Side-chain swaps in a nanobody against an NRDE family protein

The surface this nanobody covers, on an NRDE family protein from a Bacteroidia bacterium, consists mainly of a helix and a nearby pair of strands joined by a short loop. It mixes nonpolar leucine and methionine side chains with charged and polar ones.

Target sequence: MCTVTYVPLKSNSYILTQNRDEGYNRPHALSPKIYNQEGSSLLYPKDPVGNGTWMATSDNGLSACLLNGAFEKHKRNLPYDKSRGLILLDLFAYGNVPDFISDYKLNNIEPFTIIAIDKRNGGFEIAWDENILHSNKFSLDQHQIWSSSTLYSLSQKKERHQWYKDKIALGEMKHWDNAMQFHLQSNNNTENAILMKREHVGTVSVTSVKLSDETTEMKYLDLQNKEEIKVNLNTAVLNK

Starting nanobody sequence: EVQLVESGGGLVQAGGSLRLSCVASGINIEFFTMAWYRQPPGNERDWVATIGLKKIEYADSVKGRFTVSRDNAKNTLYLQMNSLEPEDTATYYCWDNMFEIWGQGTLVTVSS

The two are predicted to dock like this:
């Protein structure tokens, strides 16, 4: 997964959006559905290859998404013990990001980055580099952008940062439609655009979560299946 | 912010033709399902046509007479209306499915 934006809204609400950049030959994703687990409900699209996901949200104030790679492009050393998409779902089973960071055991797992937004504990960037699980908090009051180290060079990441900054300066990013439209921007160099198109890999979908005090909502645009999906959760925790 | 601005309405005689335009800003209409609705005087809004990512659909009352299209380079949705009847008199609205944004409407009056 390749480009993630976080947009703070009033009243501790936010928008979290991600492009899925994936090989065109990978089996197509399943559209977002609600999956019930003990004590909570999760909303996510499903990757049928590993039965995991790249982005999920829950009715208890947690949203998270997965980027491939940690800090730099890595060599793949197959086989790995567990898919990164299942590790993202395990985070939701913990339900507490600090406990996941301290207690979750990682061995023989491909490098990843998780962006987690926990209304109770804050925002976390969690990176596994094959040796160490790194974690950093980030401010939920500030706009944020991340991009995958496996697909984008440092200069390409800087370009994405500048494009995002320009849209923020215009006051556009506070609206859900504009936040989602940022992830659909193209240019003459489609290999480096936000809506990315390369020979074997490209943007196949855009997933956006808006979390407010009363609801958690997901909008999902599938560019391969040509589907538009809107799904809502009721947030049971926000009244207390 | 998404805005949809309709134009091209006016007075036309029965049997005539009009082309309506809906210019979009803040949304790239290429990626979204768009639609036309109409509101006859004193009535509720009725669905007219939908242009989706895969298919185009029309209400039975306009099939064969109306054509919806889009020009992605101009970010504009069109409704070509042929063989107009007095019953087609209405305010016509452009609509976006994903964000449920409406335009302000354009009035079409078909005289007998």
């Amino acid at each position: 997964m390749c480009t993630v934006t976080y947009v703070p809204l009033k009243s501790n609400s936010y928008i979290l959006t991600q492009n899925r950049d994936e090989g065109y030959n990978r089996p197509h994703a399943l559209s977002p559905k609600i999956y019930n687990q003990e004590g909570s409900s999760l909303l996510y699209p499903k990757d049928p290859v590993g039965n995991g996901t790249w982005m999920a949200t829950s009715d208890n104030g947690l949203s998270a998404c997965l980027l491939n790679g940690a800090f730099e492009k890595h060599k793949r050393n197959l086989p790995y013990d567990k898919s990164r998409g299942l590790i993202l779902l395990d985070l939701f089973a913990y339900g507490n990001v600090p406990d996941f960071i301290s207690d979750y055991k990682l061995n023989n797992i491909e490098p990843f980055t998780i962006i987690a937004i926990d209304k109770r504990n804050g925002g976390f960037e969690i990176a596994w580099d094959e040796n160490i699980l790194h974690s950093n908090k980030f401010s939920l009051d500030q706009h944020q952008i991340w991009s995958s180290s496996t697909l984008y060079s440092l200069s390409q990441k800087k370009e994405r940062h500048q494009w995002y900054k320009d849209k923020i300066a215009l006051g556009e990013m506070k609206h859900w439609d504009n936040a989602m439209q940022f992830h659909l921007q193209s240019n003459n160099n489609t290999e480096n655009a936000i809506l990315m198109k390369r020979e074997h890999v490209g943007t196949v979908s855009v997933t956006s979560v808006k979390l407010s005090d009363e609801t958690t909502e997901m909008k999902y645009l599938d560019l391969q299946n040509k589907e538009e999906i809107k799904v809502n959760l009721n947030t049971a925790v926000l009244n207390k | 912010e998404v805005q949809l601005v309709e134009s091209g309405g006016g007075l036309v005689q029965a049997g005539g033709s009009l082309r309506l335009s809906c210019v979009a800003s803040g949304i790239n209409i290429e990626f979204f399902t768009m639609a036309w609705y109409r509101q006859p005087p004193g009535n509720e809004r009725d669905w007219v046509a939908t242009i989706g990512l895969k298919k185009i659909e029309y209400a039975d009352s306009v099939k064969g007479r109306f054509t919806v299209s889009r020009d992605n380079a101009k970010n504009t949705l069109y409704l070509q209306m042929n063989s107009l009847e007095p019953e087609d008199t209405a305010t016509y609205y452009c609509w976006d499915n994903m964000f449920e944004i409406w335009g302000q409407g354009t009035l079409v009056t078909v005289s007998s």

All structures and outcomes here are computed predictions, plausible but untested by experiment. Residues are numbered sequentially along each chain, without an antibody numbering scheme.

At the start, the nanobody's N-terminus lies against the target helix. Of its three binding loops, CDR1 and CDR3 each reach both helix and strands, while CDR2 sits by target N225 and K226. Each design makes one swap in the incumbent, the best design so far, and the swap is carried forward only if that design takes its place.

The first design makes the swap N97→W in CDR3. The asparagine hydrogen-bonds to target E228 and has a backbone hydrogen bond with target K230. The design comes out ahead in the prediction and becomes the incumbent. Tryptophan keeps the backbone bond, gives up the bond to E228, and rests against both E228 and K230. Glutamate and lysine carry their charges on hydrocarbon stems, and covering these with a broad ring is probably worth more than the lost hydrogen bond.

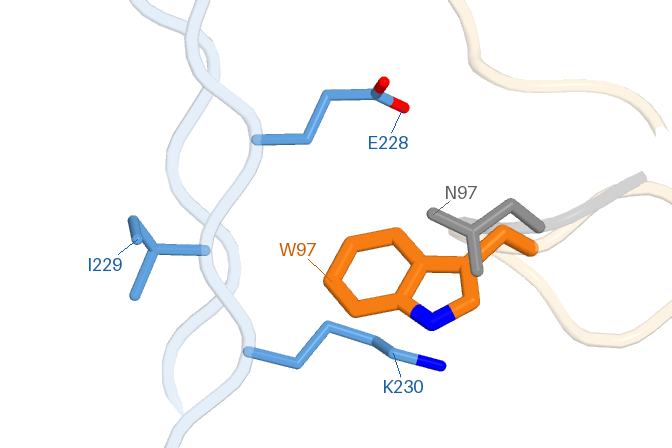
N97→W beside target E228, I229 and K230, with the old side chain in gray, the new one in orange and target residues in blue. Throughout, dashed lines are the polar contacts of just the one model drawn; the text counts only contacts that most of the models share.

In CDR1, F32→Y adds a hydroxyl to a ring that sits against target Q181, L184 and L221. Predicted affinity falls sharply, and F32 stays. The model no longer places the nanobody reliably, so there are no new contacts to interpret. One possibility is that the space by the two leucines offers a hydroxyl neither room nor a hydrogen-bonding partner.

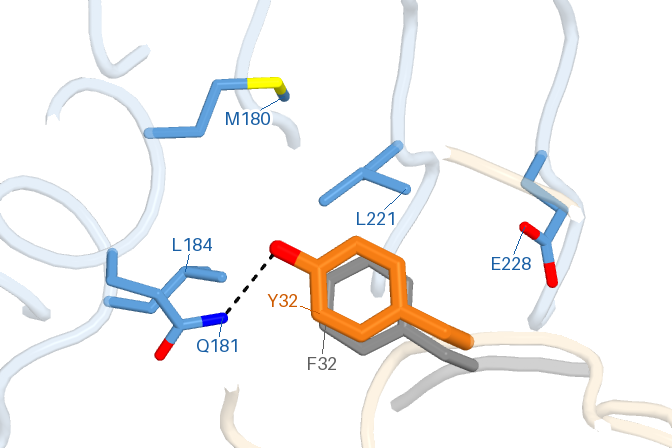
F32→Y among target M180, Q181, L184, L221 and E228.

F99→L replaces a CDR3 ring that touches D177 and M180 on the target helix and K219 on a target strand. The swap is predicted to be very damaging and is dropped. No dependable bound arrangement emerges. Leucine is nonpolar too, but it is smaller and lacks a flat face, so it may be unable to fill the space between helix and strand.

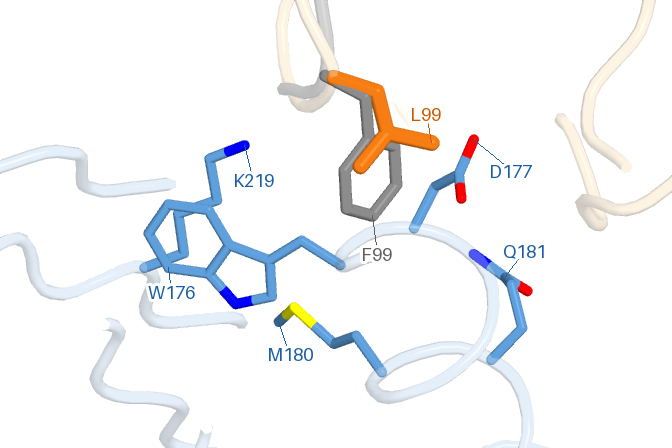
F99→L laid onto the incumbent's pose, with target W176, D177, M180, Q181 and K219.

The next design, F99→I, offers the same target residues, D177, M180 and K219, a side chain that branches closer to the backbone. It underperforms badly in silico, and phenylalanine is retained. The nanobody's position is again uncertain. Together with the leucine result, this suggests that nonpolar character alone is insufficient here.

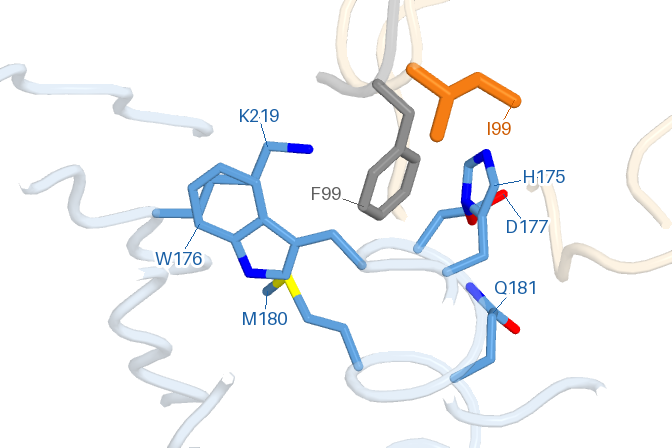
F99→I with nearby target residues, including D177, M180 and K219.

W97→G removes the CDR3 side chain lying across target E228 and K230. This design comes out far behind in the prediction, so W97 remains. The complex is too uncertain to inspect. Glycine could in principle still make the backbone bond to K230, but it supplies almost no packing surface and probably makes the loop more flexible.

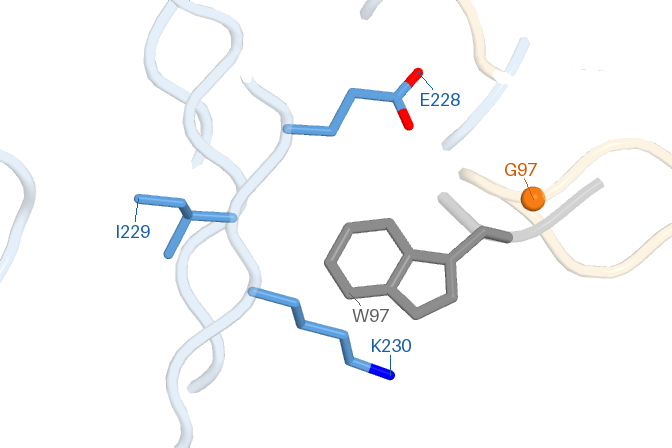
W97→G next to target E228, I229 and K230.

T33→G takes away a CDR1 threonine that hydrogen-bonds to target E228 through both its side chain and its backbone. The swap is predicted to weaken binding greatly and is not kept. The model finds no convincing placement for this design. Losing the hydroxyl necessarily removes the side-chain bond, and glycine's freedom may also unsettle the backbone one, leaving the carboxylate short of partners.

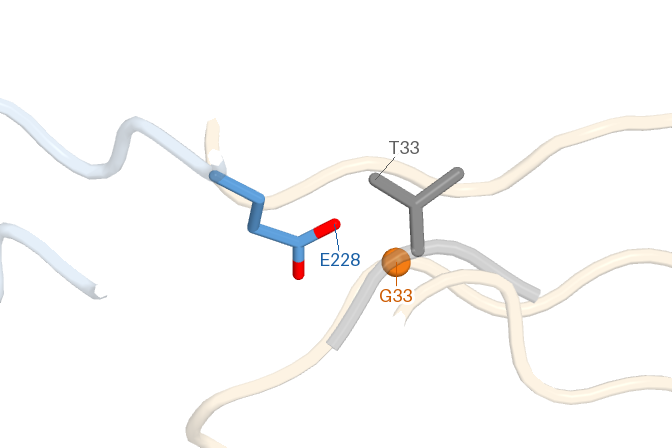
T33→G alongside target E228.

In CDR2, L53→E puts a negative charge where leucine leans on target K226 and E228. Predicted affinity drops steeply, and the incumbent stands. No trustworthy contacts can be read from the result. A glutamate might pair with K226, but it would also approach the like charge of E228 and replace a nonpolar surface, and those costs may dominate.

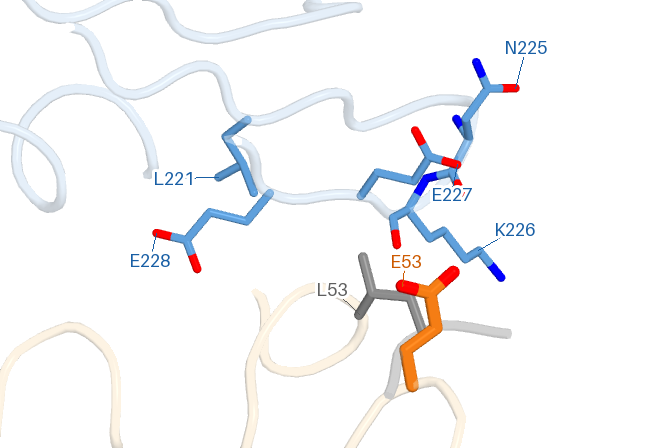
L53→E near target L221, N225, K226, E227 and E228.

G26→S adds a small polar side chain in CDR1, where glycine only grazes target N178 and Q181. The design outperforms the incumbent in silico and replaces it, carrying S26 along with W97. Serine makes the same faint contact with both residues, so the contacts do not explain the gain. It may restrict the loop to a useful shape, though that is conjecture.

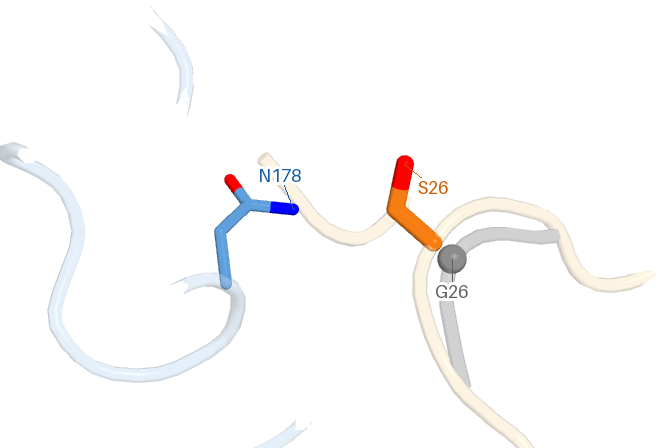
G26→S shown with target N178.

L53→V shortens the CDR2 side chain that touches target K226 and E228 while keeping it nonpolar. The swap is predicted to weaken binding, so leucine stays. Valine still meets K226 but no longer reaches E228. The loss is milder than with glutamate, which suggests that both nonpolar character and reach matter at this position.

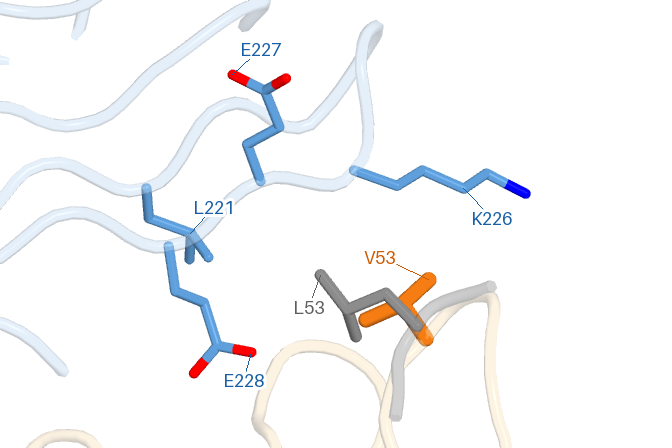
L53→V beside target L221, K226, E227 and E228.

Next door, K54→R exchanges one positive side chain for another. The lysine lies against target K226 and hydrogen-bonds to the backbone of target N225. Predicted affinity is essentially unchanged, and the incumbent keeps its place. Arginine preserves the contact with K226 but loses the hydrogen bond, so that bond probably contributes little, or arginine compensates in a way the contacts do not show.

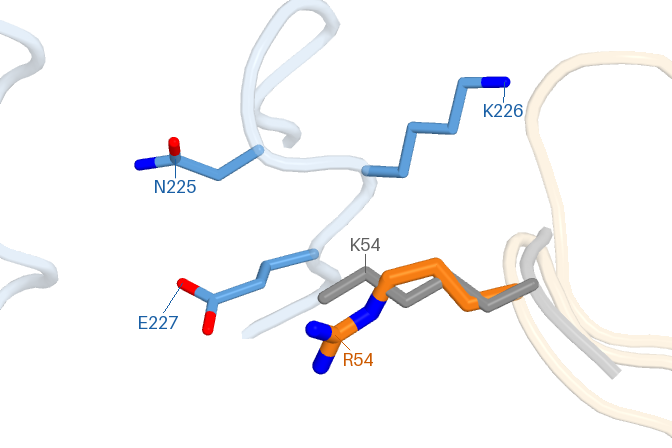
K54→R with target N225, K226 and E227.

Back in CDR1, I27→Y substitutes a large aromatic side chain for an isoleucine that rests on target Q181. The design falls far behind in the prediction and is set aside. How it would sit on the target is unresolved. Tyrosine may be too bulky for this spot, crowding the helix or distorting CDR1 itself.

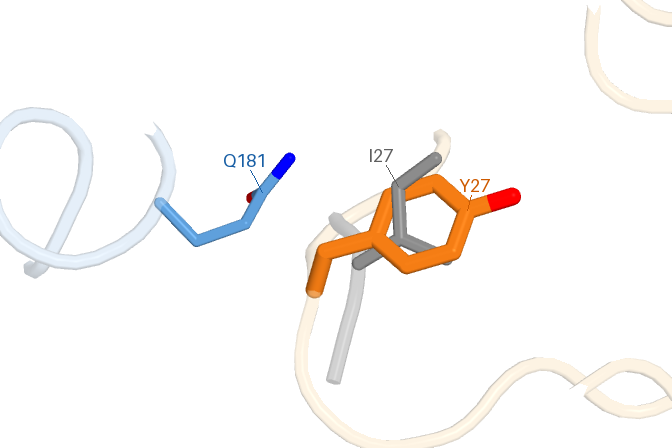
I27→Y superimposed on the incumbent's pose, beside target Q181.

N28→F changes the neighboring CDR1 residue, whose link to the target is a backbone hydrogen bond with Q181. The swap is predicted to be severely damaging and is discarded. The model cannot settle on a bound arrangement. A backbone bond needs no particular side chain, but a large, rigid ring that fits poorly could push the whole loop out of position.

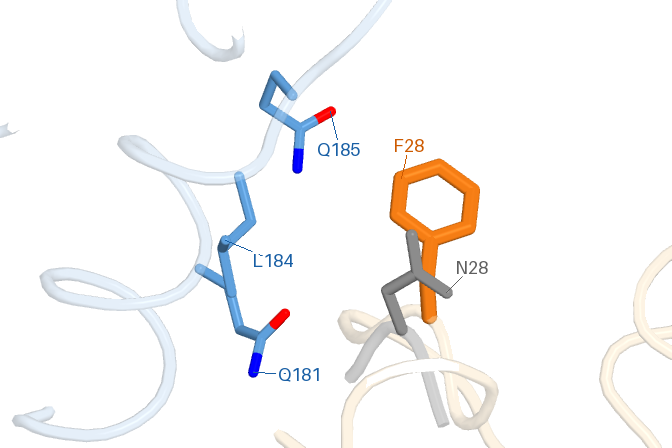
N28→F laid onto the incumbent's pose, with target Q181, L184 and Q185.

F99→I now comes up again, this time in the incumbent that carries S26. As before, it removes the CDR3 ring from target D177, M180 and K219. Predicted affinity falls a long way, and F99 is kept. Once more the placement is unreliable, so the change in CDR1 apparently does not relieve the need for this ring.

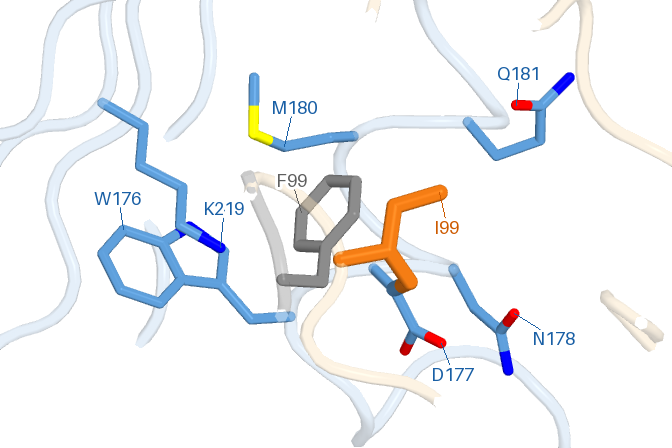
F99→I among target W176, D177, N178, M180, Q181 and K219.

N28→I puts a branched nonpolar side chain at the CDR1 position whose backbone bonds to target Q181. The swap is predicted to strengthen binding, and I28 joins S26 and W97 in the new incumbent. The backbone bond survives, and isoleucine adds contact with target L184. Set beside the phenylalanine result, this suggests that the site has room for a compact nonpolar group but not for a ring.

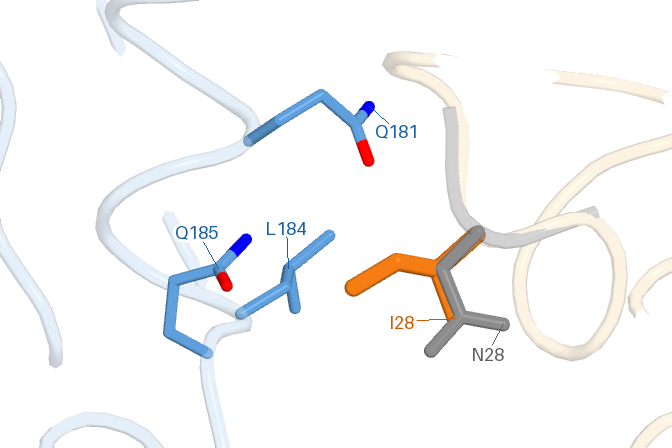
N28→I next to target Q181, L184 and Q185.

F99→R brings a long, positively charged side chain to the CDR3 site where phenylalanine meets target D177, M180 and K219. It underperforms by a wide margin in silico, leaving the incumbent unchanged. No credible binding geometry results. Although arginine could in theory pair with D177, it would also put charge near M180 and K219, and like leucine and isoleucine it probably fails to reproduce the ring's fit.

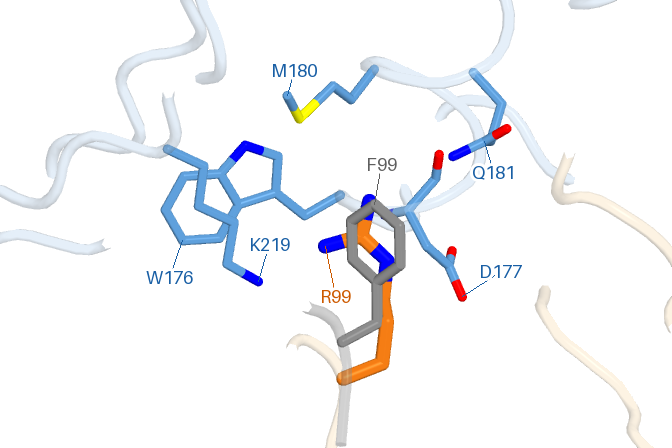
F99→R overlaid on the incumbent's pose, with target W176, D177, M180, Q181 and K219.

I27→L moves the branch point of the CDR1 side chain that rests on target Q181, without changing its size. The swap is predicted to be advantageous, and the design becomes the incumbent. Leucine only brushes Q181, so added contact cannot account for the gain. It may sit more comfortably within the loop than either isoleucine or the bulkier tyrosine.

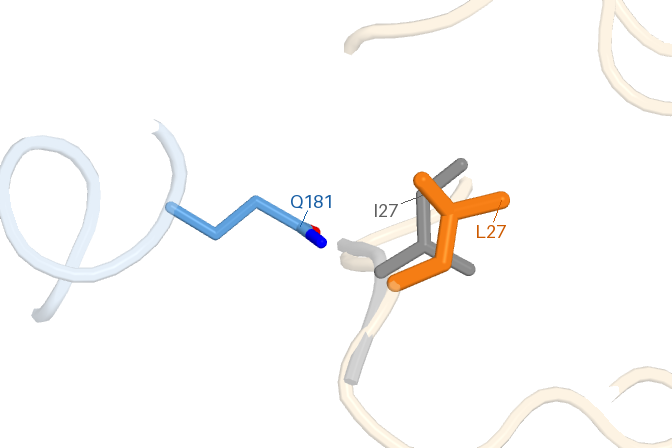
I27→L alongside target Q181.

That design is the best overall. It carries G26→S, I27→L, N28→I and N97→W, comes out far ahead of the starting nanobody in the prediction, and has a confidently modelled interface.

Final nanobody sequence: EVQLVESGGGLVQAGGSLRLSCVASSLIIEFFTMAWYRQPPGNERDWVATIGLKKIEYADSVKGRFTVSRDNAKNTLYLQMNSLEPEDTATYYCWDWMFEIWGQGTLVTVSS

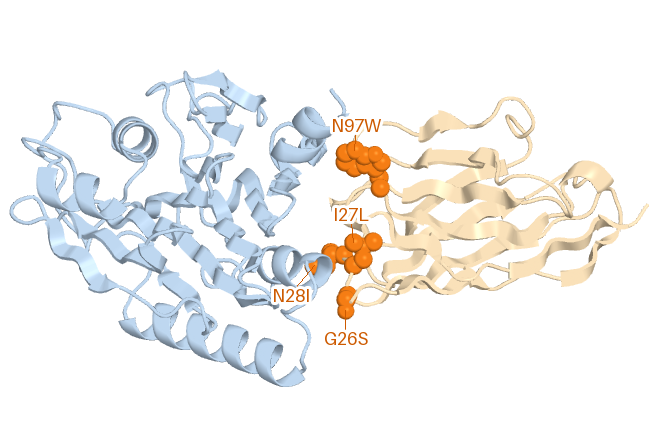
The whole final complex, with the target in pale blue, the nanobody in pale orange and the side chains that differ from the start as orange spheres.

On the helix side of this target, the predictions favor nonpolar side chains of closely matched shape. Nanobody F99 spans target D177, M180 and K219, while nanobody F32 meets target Q181, L184 and L221, and phenylalanine is preferred at both over every alternative tried. A compact isoleucine at nanobody position 28 adds contact with target L184. Serine at 26 and leucine at 27 are also favored, perhaps through the shape of CDR1.

Along the strands, the predictions favor surrounding target E228 with both packing and hydrogen bonds: a broad ring at nanobody position 97, threonine at 33 and the full reach of leucine at 53. Lysine and arginine serve about equally at 54. Nanobody E1, V2, F31 and M98 also touch the target, and nanobody E100 forms a salt bridge with target K230, but no swap tests their importance.

The changes to avoid in the nanobody, according to the predictions, are glycine at 33 or 97, bulky rings at 27 or 28, a hydroxyl on the ring at 32, a shorter side chain at 53 and loss of the ring at 99. Glutamate at 53 and arginine at 99 are also disfavored, even though the target offers an opposite charge close to each.